# A minibinder on the helix and strand of an ABM domain

The surface this binder covers has two neighbouring parts: a helical stretch with exposed hydrophobic side chains, and a strand whose backbone is open to hydrogen bonding. Both belong to an ABM domain-containing protein from Bacteroidota. All structures and effects described here are a model's predictions, plausible but untested by experiment.

Target sequence: MITIVAKFIVHKGQESAFLKLIEELGEASRAEDGNIEYVLHKKVDDPSTYCLIEKWKDQAAIDFHNNTPHFTGTVPKIVELAEVSIDLYEPV

Starting minibinder, 79 residues: MTREEARAELIQRVRTVQNAPPPLREPLGRQIARFAERALAEGALSPRAERAFRRFDPGDLEDEEKARRVSRELLRALQ

Backbone model:
Amino acid sequence: MITIVAKFIVHKGQESAFLKLIEELGEASRAEDGNIEYVLHKKVDDPSTYCLIEKWKDQAAIDFHNNTPHFTGTVPKIVELAEVSIDLYEPV
Amino acid sequence: MTREEARAELIQRVRTVQNAPPPLREPLGRQIARFAERALAEGALSPRAERAFRRFDPGDLEDEEKARRVSRELLRALQ
């Protein structure tokens, strides 16, 4: 199992567009066989900051996800709406 | 912004490129370049970091081998 933590600092005025894209991406991503978890979180006391917590079965599941139309068609648009950081974690 | 704030932010952004799938590396690299330009304008980079980020070309992140070398070089310059 691999955990991805993606943090988004959404550009001023872009929150509605960001949330719409993330909801569409999330619905399709949770339907993938290799997806264990895909949940957007809002940072407490910071309305512009979000954290997406993803759990994937293995690297092959992530590689498959990265080549889906819902990923390739949506994520570049999200990068235009937010500053993004991505960190990977594995179970202890 | 302070020198330490710029350094910490650039480290996080370069690590994000290392963790990103290939199609996102150049777009994320452009975010790095824009942030680095602001930091340069504010005098917030060390001389070593200034030289590295002035030479940085986000287009180099499209090639897997170049992306690995470039991201390592940027991180070293931020030490």
């Amino acid at each position: 199992m691999i955990t991805i933590v993606a943090k988004f600092i959404v550009h001023k005025g872009q929150e509605s567009a960001f949330l719409k894209l993330i909801e569409e991406l999330g619905e399709a991503s949770r339907a993938e066989d290799g997806n264990i978890e895909y949940v957007l979180h809002k940072k407490v006391d910071d309305p512009s900051t979000y954290c997406l917590i993803e759990k994937w079965k293995d690297q092959a599941a992530i590689d498959f996800h990265n080549n889906t139309p819902h990923f390739t068609g949506t994520v570049p648009k999200i990068v235009e709406l937010a500053e993004v950081s991505i960190d990977l974690y594995e179970p202890v | 912004m302070t020198r330490e704030e710029a350094r910490a932010e650039l480290i996080q952004r370069v690590r994000t490129v290392q963790n990103a799938p290939p199609p996102l590396r150049e777009p994320l690299g452009r975010q790095i370049a824009r942030f680095a330009e602001r930091a340069l304008a504010e005098g917030a980079l060390s001389p070593r970091a200034e030289r590295a980020f002035r030479r940085f070309d986000p287009g180099d992140l499209e090639d897997e081998e170049k992306a690995r070398r470039v991201s390592r070089e940027l991180l070293r310059a931020l030490q």

The binder's first helix follows the strand. Gln12 meets target Ser85 and Asp87, Arg13 forms a salt bridge with target Glu83, and Thr16 and Asn19 hydrogen-bond to the backbone of target Ile86. Pro21, in a loop, and Leu24 and Leu28, in the second helix, cover the helical stretch, while Gln31 bonds to the backbone of target Val79 and Ala82.

Each trial makes one or more swaps in the parent, the best design so far, and is judged against it. Residues belong to the binder unless marked as the target's.

## The second helix and the strand contacts

Trial 1 puts leucine in place of Pro23, which sits early in the second helix without a lasting target contact. Binding after this swap is predicted to be much stronger. Leu23 rests against target Phe71, Thr72 and Pro76, so its longer side chain probably buries hydrophobic surface that proline leaves exposed. This variant becomes the parent.

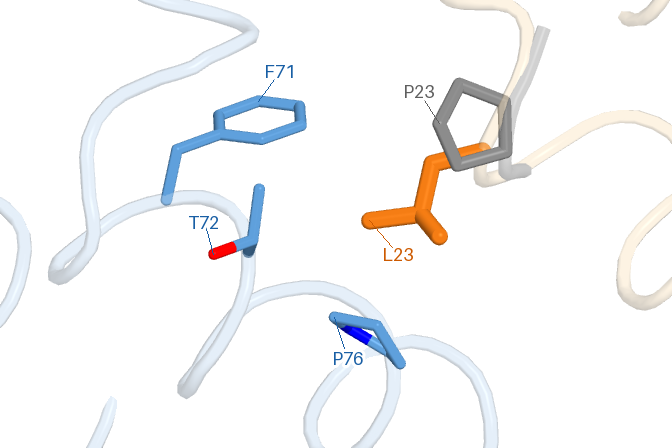
Leucine (orange) in place of Pro23 (gray), with target Phe71, Thr72 and Pro76 (blue). The close-ups each come from a single predicted structure, whose polar contacts are dashed; the text goes by what most predictions agree on, which may be fewer bonds.

Trial 2 puts histidine in place of Gln12, lysine in place of Arg13 and alanine in place of Pro27. The first two positions meet target Ser85 and Glu83 respectively, and Pro27, in the second helix, grazes target Val79. Adding these swaps should make binding weaker. His12 still touches target Ser85 and bonds to target Asp87, Lys13 keeps the salt bridge, and Ala27 makes the same glancing contact, so the contacts do not explain the loss.

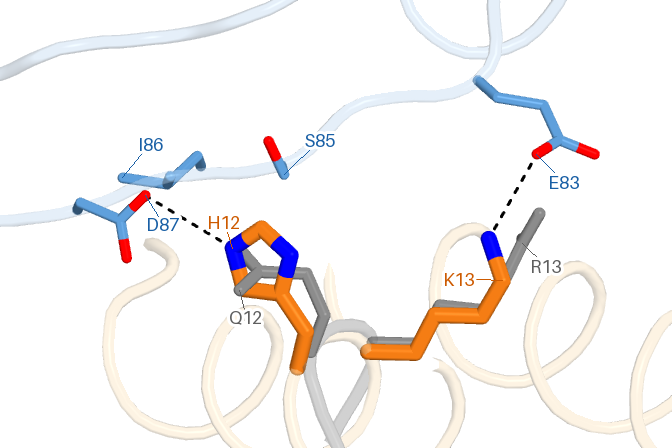
Histidine in place of Gln12 and lysine in place of Arg13, with target Glu83, Ser85 and Asp87.

Trial 3 puts methionine in place of Pro27, at the fringe of target Val79. Per the model, this probably leaves recognition of the target about as it is. Met27 reaches target Pro76, Val79 and Glu80, and Arg34 gains a salt bridge with target Glu83. Added contacts need not improve a design, and the parent stays.

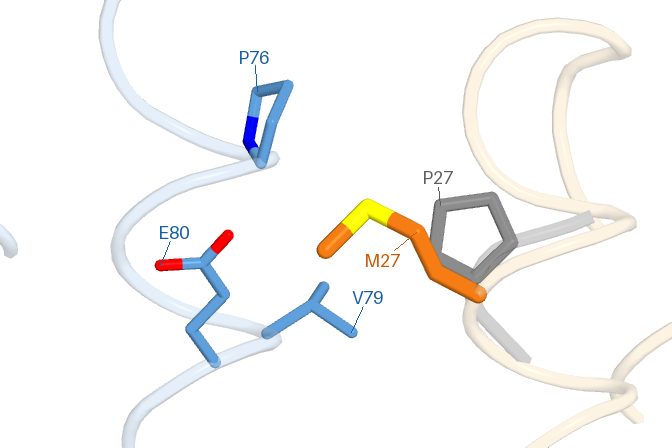
Methionine in place of Pro27, with target Pro76, Val79 and Glu80.

Trial 4 again puts methionine in place of Pro27, now with glycine in place of Ile32 (second helix) and alanine in place of Glu65 (fifth helix), neither of which holds the target. Together they make for a better predicted binder. Met27 lies on target Pro76 and Val79, and Leu28 gains contact with target Val84, while Gly32 and Ala65 stay off the interface. Since methionine alone changes little, at least one of its companions seems to matter, perhaps by altering how the helix settles. All three swaps pass into the new parent.

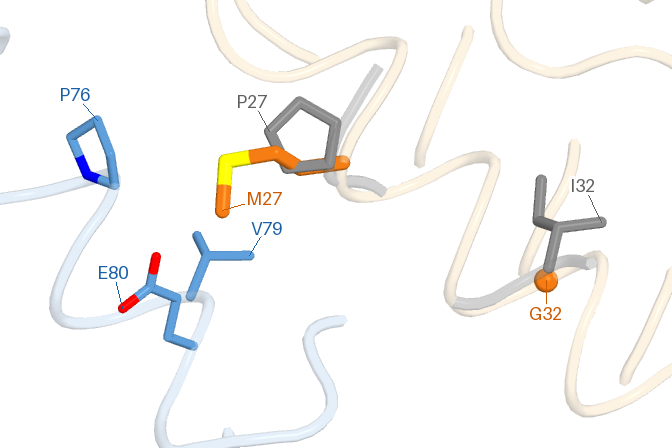
Methionine in place of Pro27 and glycine in place of Ile32, with target Pro76, Val79 and Glu80.

## The first helix, the loop and their surroundings

Trial 5 puts tyrosine in place of Arg15, which brushes target Ile86; valine in place of Pro21, which sits on target Asn66 and Phe71; and glutamate in place of Leu28, which meets target Val84. In this variant, the modelled interaction is greatly weakened, and the binder has no reliable placement. Burying a charge against valine and loosening the loop are both plausible causes, but this trial cannot separate them.

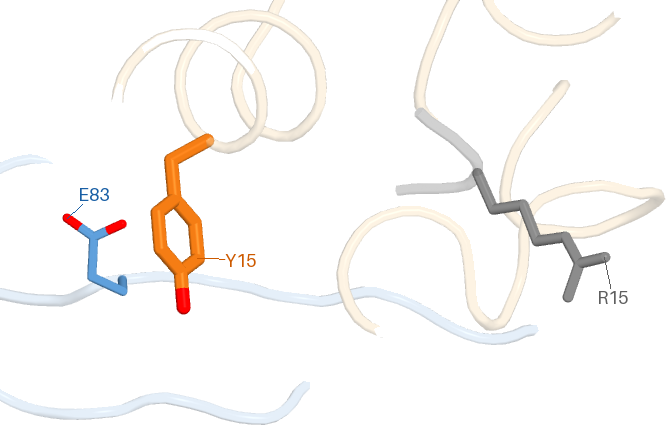
Tyrosine in place of Arg15, laid onto the parent's pose, with target Glu83.

Trial 6 puts serine in place of Thr16, which lies against target Ser85 and Ile86 and bonds to the latter's backbone. Binding after this swap is predicted to be weaker. Ser16 keeps the hydrogen bond and the contact with target Ser85 but no longer nestles against target Ile86, and Gln12 loses target Ser85. Serine lacks only threonine's methyl group, which therefore seems to help seat the helix.

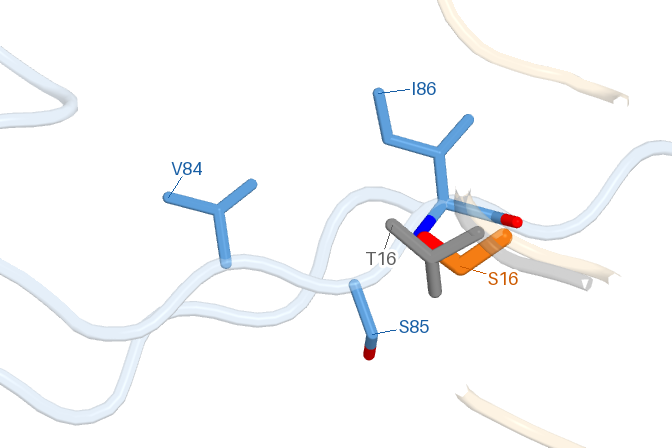
Serine in place of Thr16, with target Val84, Ser85 and Ile86.

Trial 7 puts asparagine in place of Glu37, a second-helix residue clear of the interface. Adding this swap should make binding little different. Asn37 is also clear of the target, which probably explains why the charge is dispensable.

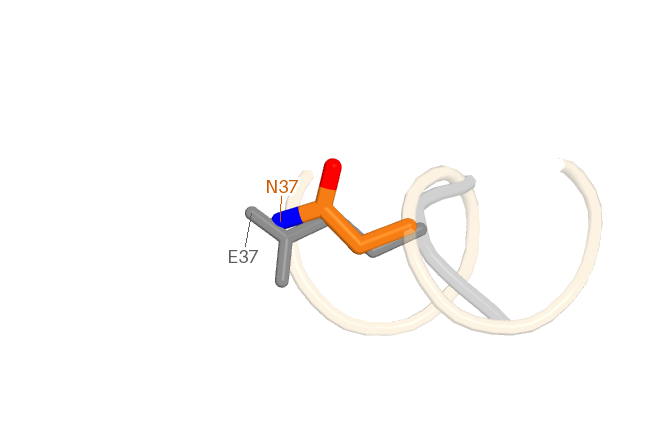
Asparagine in place of Glu37, with no target residue near enough to draw.

Trial 8 puts leucine in place of Thr16, on target Ser85 and Ile86. Per the model, this probably impairs recognition severely, and no dependable bound arrangement emerges. Leucine has no hydroxyl to offer the target backbone, and its bulk may push the helix off the strand. The residue that suits position 23 is thus a poor match here.

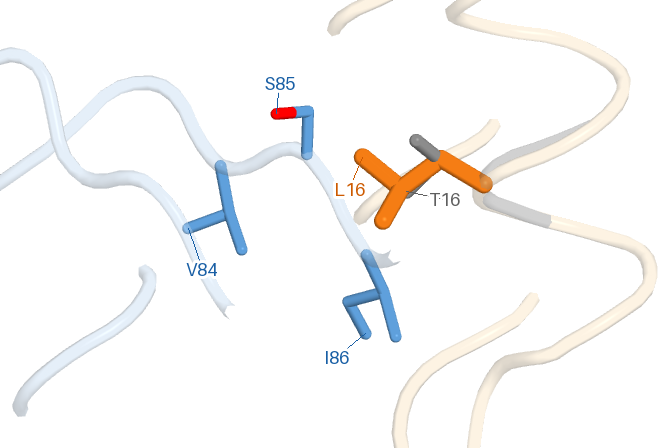
Leucine in place of Thr16, laid onto the parent's pose, with target Val84, Ser85 and Ile86.

Trial 9 puts lysine in place of Arg13, the partner of target Glu83; glycine in place of Thr16, on the strand; and alanine in place of Met27, on target Pro76 and Val79. These make for a much worse predicted binder. Lys13 only skims target Glu83, Gly16 hardly reaches target Ile86, and Ala27 retains just target Val79. Gln12 and Asn19 also let go of target Ser85 and Ile86 respectively, suggesting that the strand contacts depend on one another.

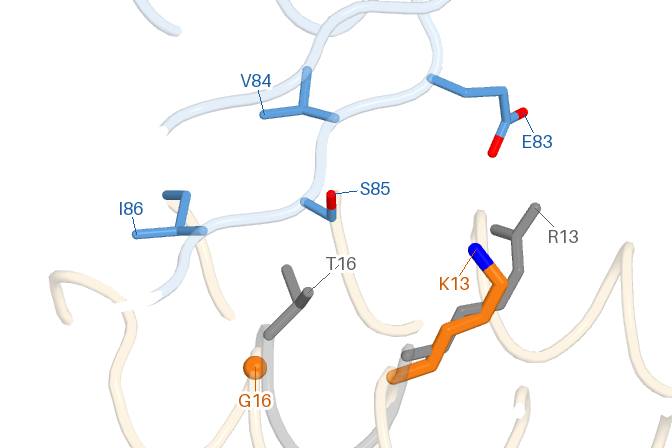
Glycine in place of Thr16 and lysine in place of Arg13, with target Glu83 through Ile86.

Trial 10 puts lysine in place of Arg13 and methionine in place of Thr16, both on the strand, and tyrosine in place of Pro21, beside target Asn66 and Phe71. In this variant, the computed interaction is far weaker, and the model cannot place the binder with confidence. Methionine, like leucine, lacks threonine's hydroxyl, though a large ring in the loop could also interfere.

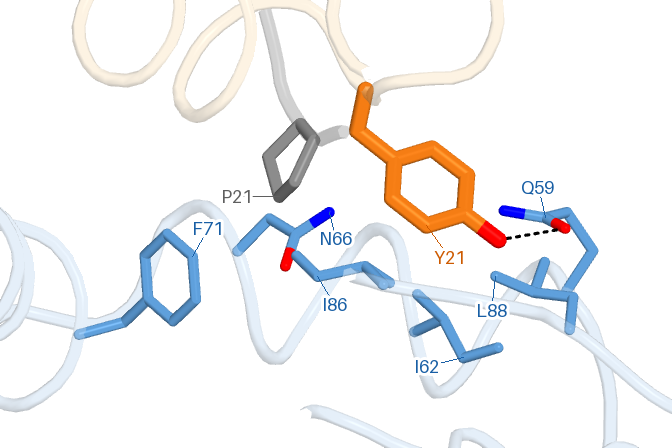
Tyrosine in place of Pro21, with target residues including Asn66, Phe71, Ile86 and Leu88.

Trial 11 puts lysine in place of Arg13, isoleucine in place of Asn19 and glutamine in place of Leu28. In the parent, Arg13 pairs with target Glu83, Asn19 meets target Ile86 and Leu88, and Leu28 touches target Val84. Binding after these swaps is predicted to be much weaker, with no trustworthy pose. Isoleucine cannot reproduce asparagine's side-chain hydrogen bond, and glutamine brings polarity to a hydrophobic contact; either may contribute.

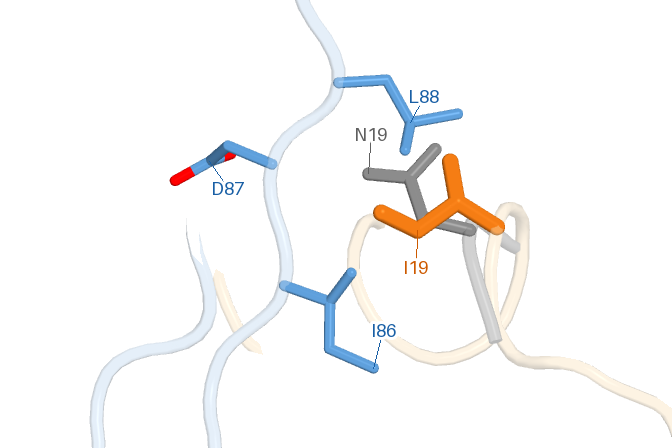
Isoleucine in place of Asn19, laid onto the parent's pose, with target Ile86, Asp87 and Leu88.

## The binding face and the scaffold behind it

Trial 12 puts tryptophan in place of Arg25 and asparagine in place of Glu37, in the second helix, and alanine in place of Gly59, in the fourth. None of the originals engages the target. Adding these swaps should leave binding about the same. The new residues also stay off the interface, probably the reason they are tolerated, although Leu24 trades target Val79 for target Phe71.

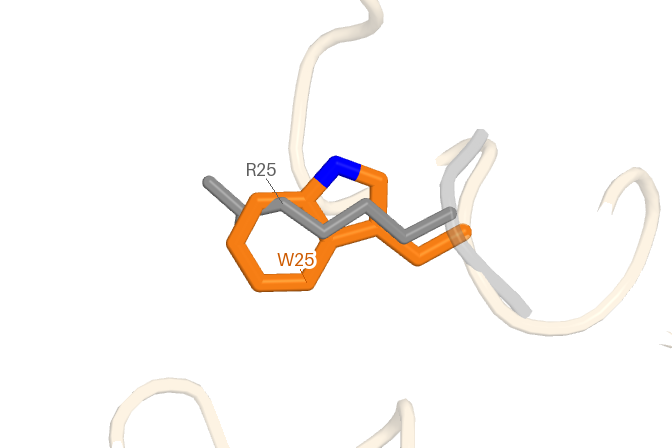
Tryptophan in place of Arg25, with no target residue close enough to show.

Trial 13 puts leucine in place of Val14, alanine in place of Pro58 and glutamate in place of Lys66, in the first, fourth and fifth helices, all without stable target contacts. Per the model, these swaps probably impair recognition greatly. The replacements remain off the target, and Gln12 even gains a hydrogen bond to target Ser85. The contacts offer no explanation; a disturbance of the binder's own fold is one possibility.

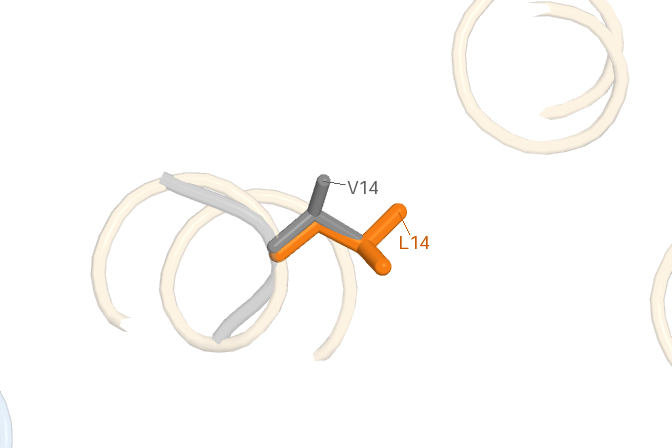
Leucine in place of Val14, with no target residue within drawing range.

Trial 14 puts isoleucine in place of Leu23, on target Phe71, Thr72 and Pro76; glutamate in place of Leu24, on target Val75, Pro76 and Val79; and methionine in place of Leu28, on target Val84. These make for a far worse predicted binder, whose position on the target is uncertain. A charge amid the hydrophobic patch is the likeliest cause, though no trial isolates it.

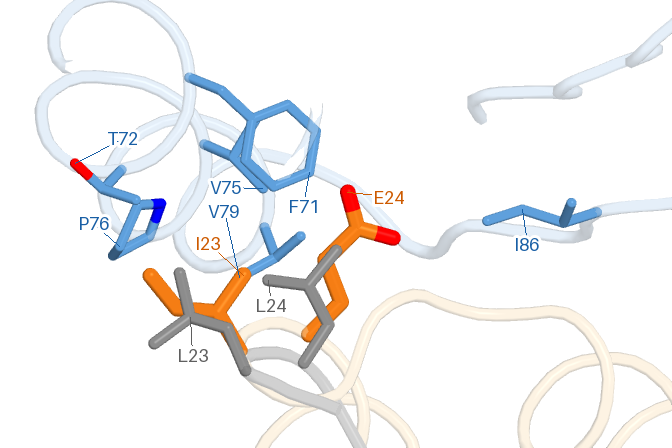
Glutamate in place of Leu24 and isoleucine in place of Leu23, with target residues including Phe71, Val75, Pro76 and Val79.

Trial 15 puts alanine in place of Gly59, away from the interface, this time alone. In this variant, the modelled interaction is essentially preserved. Ala59 finds no target partner, and the fourth helix presumably has room for its methyl group.

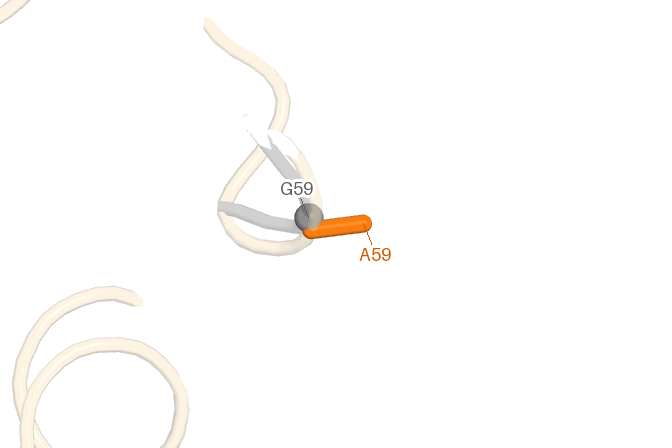
Alanine in place of Gly59, with no target residue near enough to draw.

Trial 16 puts lysine in place of Thr16, phenylalanine in place of Asn19 and serine in place of Gln31. The first two originals bond to the backbone of target Ile86; Gln31 bonds to that of target Val79, Ala82 and Val84 and leans on target Glu83. Binding after these swaps is predicted to be much weaker, and no convincing complex forms. Lysine is probably too long to keep these bonds and serine too short, while phenylalanine lacks the polar group.

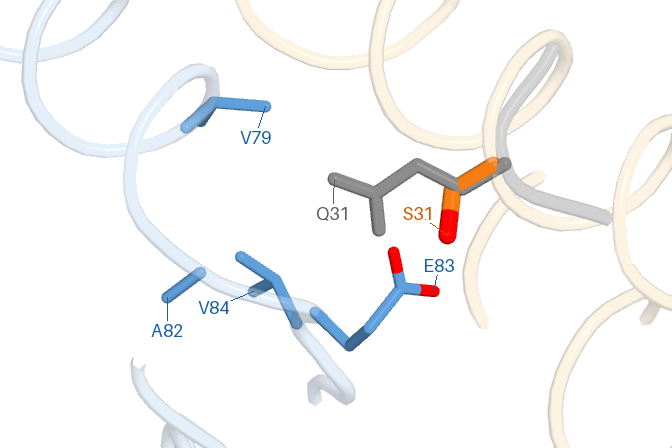
Serine in place of Gln31, laid onto the parent's pose, with target Val79, Ala82, Glu83 and Val84.

Trial 17 puts methionine in place of Ala67, a fifth-helix residue with no regular target partner. Adding this swap should make binding much the same. Met67 has no partner either, so its extra hydrophobic surface probably adds nothing to the interface.

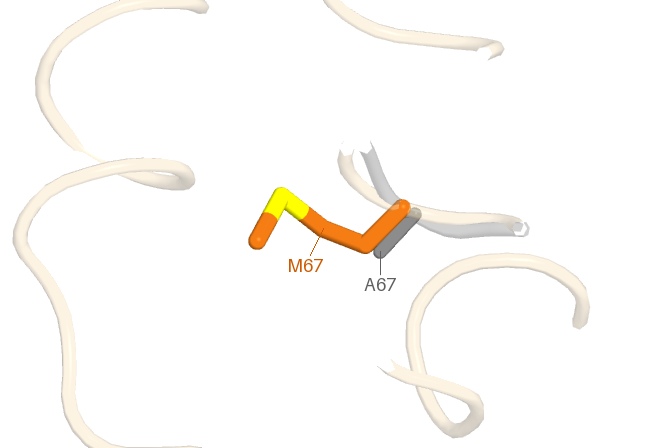
Methionine in place of Ala67, with no target residue close enough to show.

Trial 18 puts tyrosine in place of Leu23 and asparagine in place of Met27, both around target Pro76, and asparagine in place of Gln31, which grips the target backbone. Per the model, this probably impairs recognition sharply, leaving the pose unresolved. Tyrosine may crowd the patch, Asn27 is polar where the surface is oily, and Asn31 may fall short of the backbone. Their separate shares are unknown.

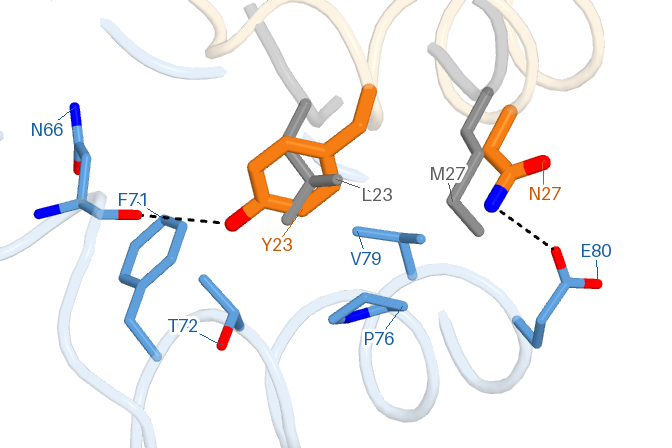
Tyrosine in place of Leu23 and asparagine in place of Met27, with target residues including Phe71, Thr72, Pro76 and Val79.

## The whole interface

The best design is the parent from trial 4, carrying Leu23, Met27, Gly32 and Ala65. It is predicted to bind far better than the starting design, with a confidently modelled interface.

Final sequence: MTREEARAELIQRVRTVQNAPPLLREMLGRQGARFAERALAEGALSPRAERAFRRFDPGDLEDEAKARRVSRELLRALQ

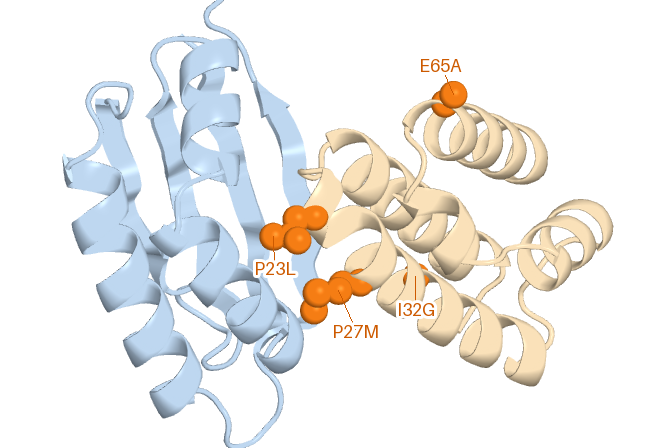
The final complex, with the target in pale blue, the binder in pale orange and side chains that differ from the start as orange spheres.

Over the target's helical stretch, the predictions favor hydrophobic cover. Leucine at binder position 23 has the clearest support. Pro21, Leu24 and Met27 complete that cover and Leu28 extends it to target Val84, though Met27 brings no clear gain alone and the others change only in combination.

Along the strand, the predictions favor polar side chains sized to reach the target backbone: threonine at 16, where both hydroxyl and methyl appear useful, and, on less direct evidence, asparagine at 19 and glutamine at 31. Gln12 and Arg13 are sensible to keep, although their swaps are never isolated.

The predictions argue against shrinking or enlarging Thr16, and against charged or polar residues at positions 24, 27 and 28. Positions off the interface often tolerate swaps, but they still need checking, since changes confined to them can sharply weaken predicted binding.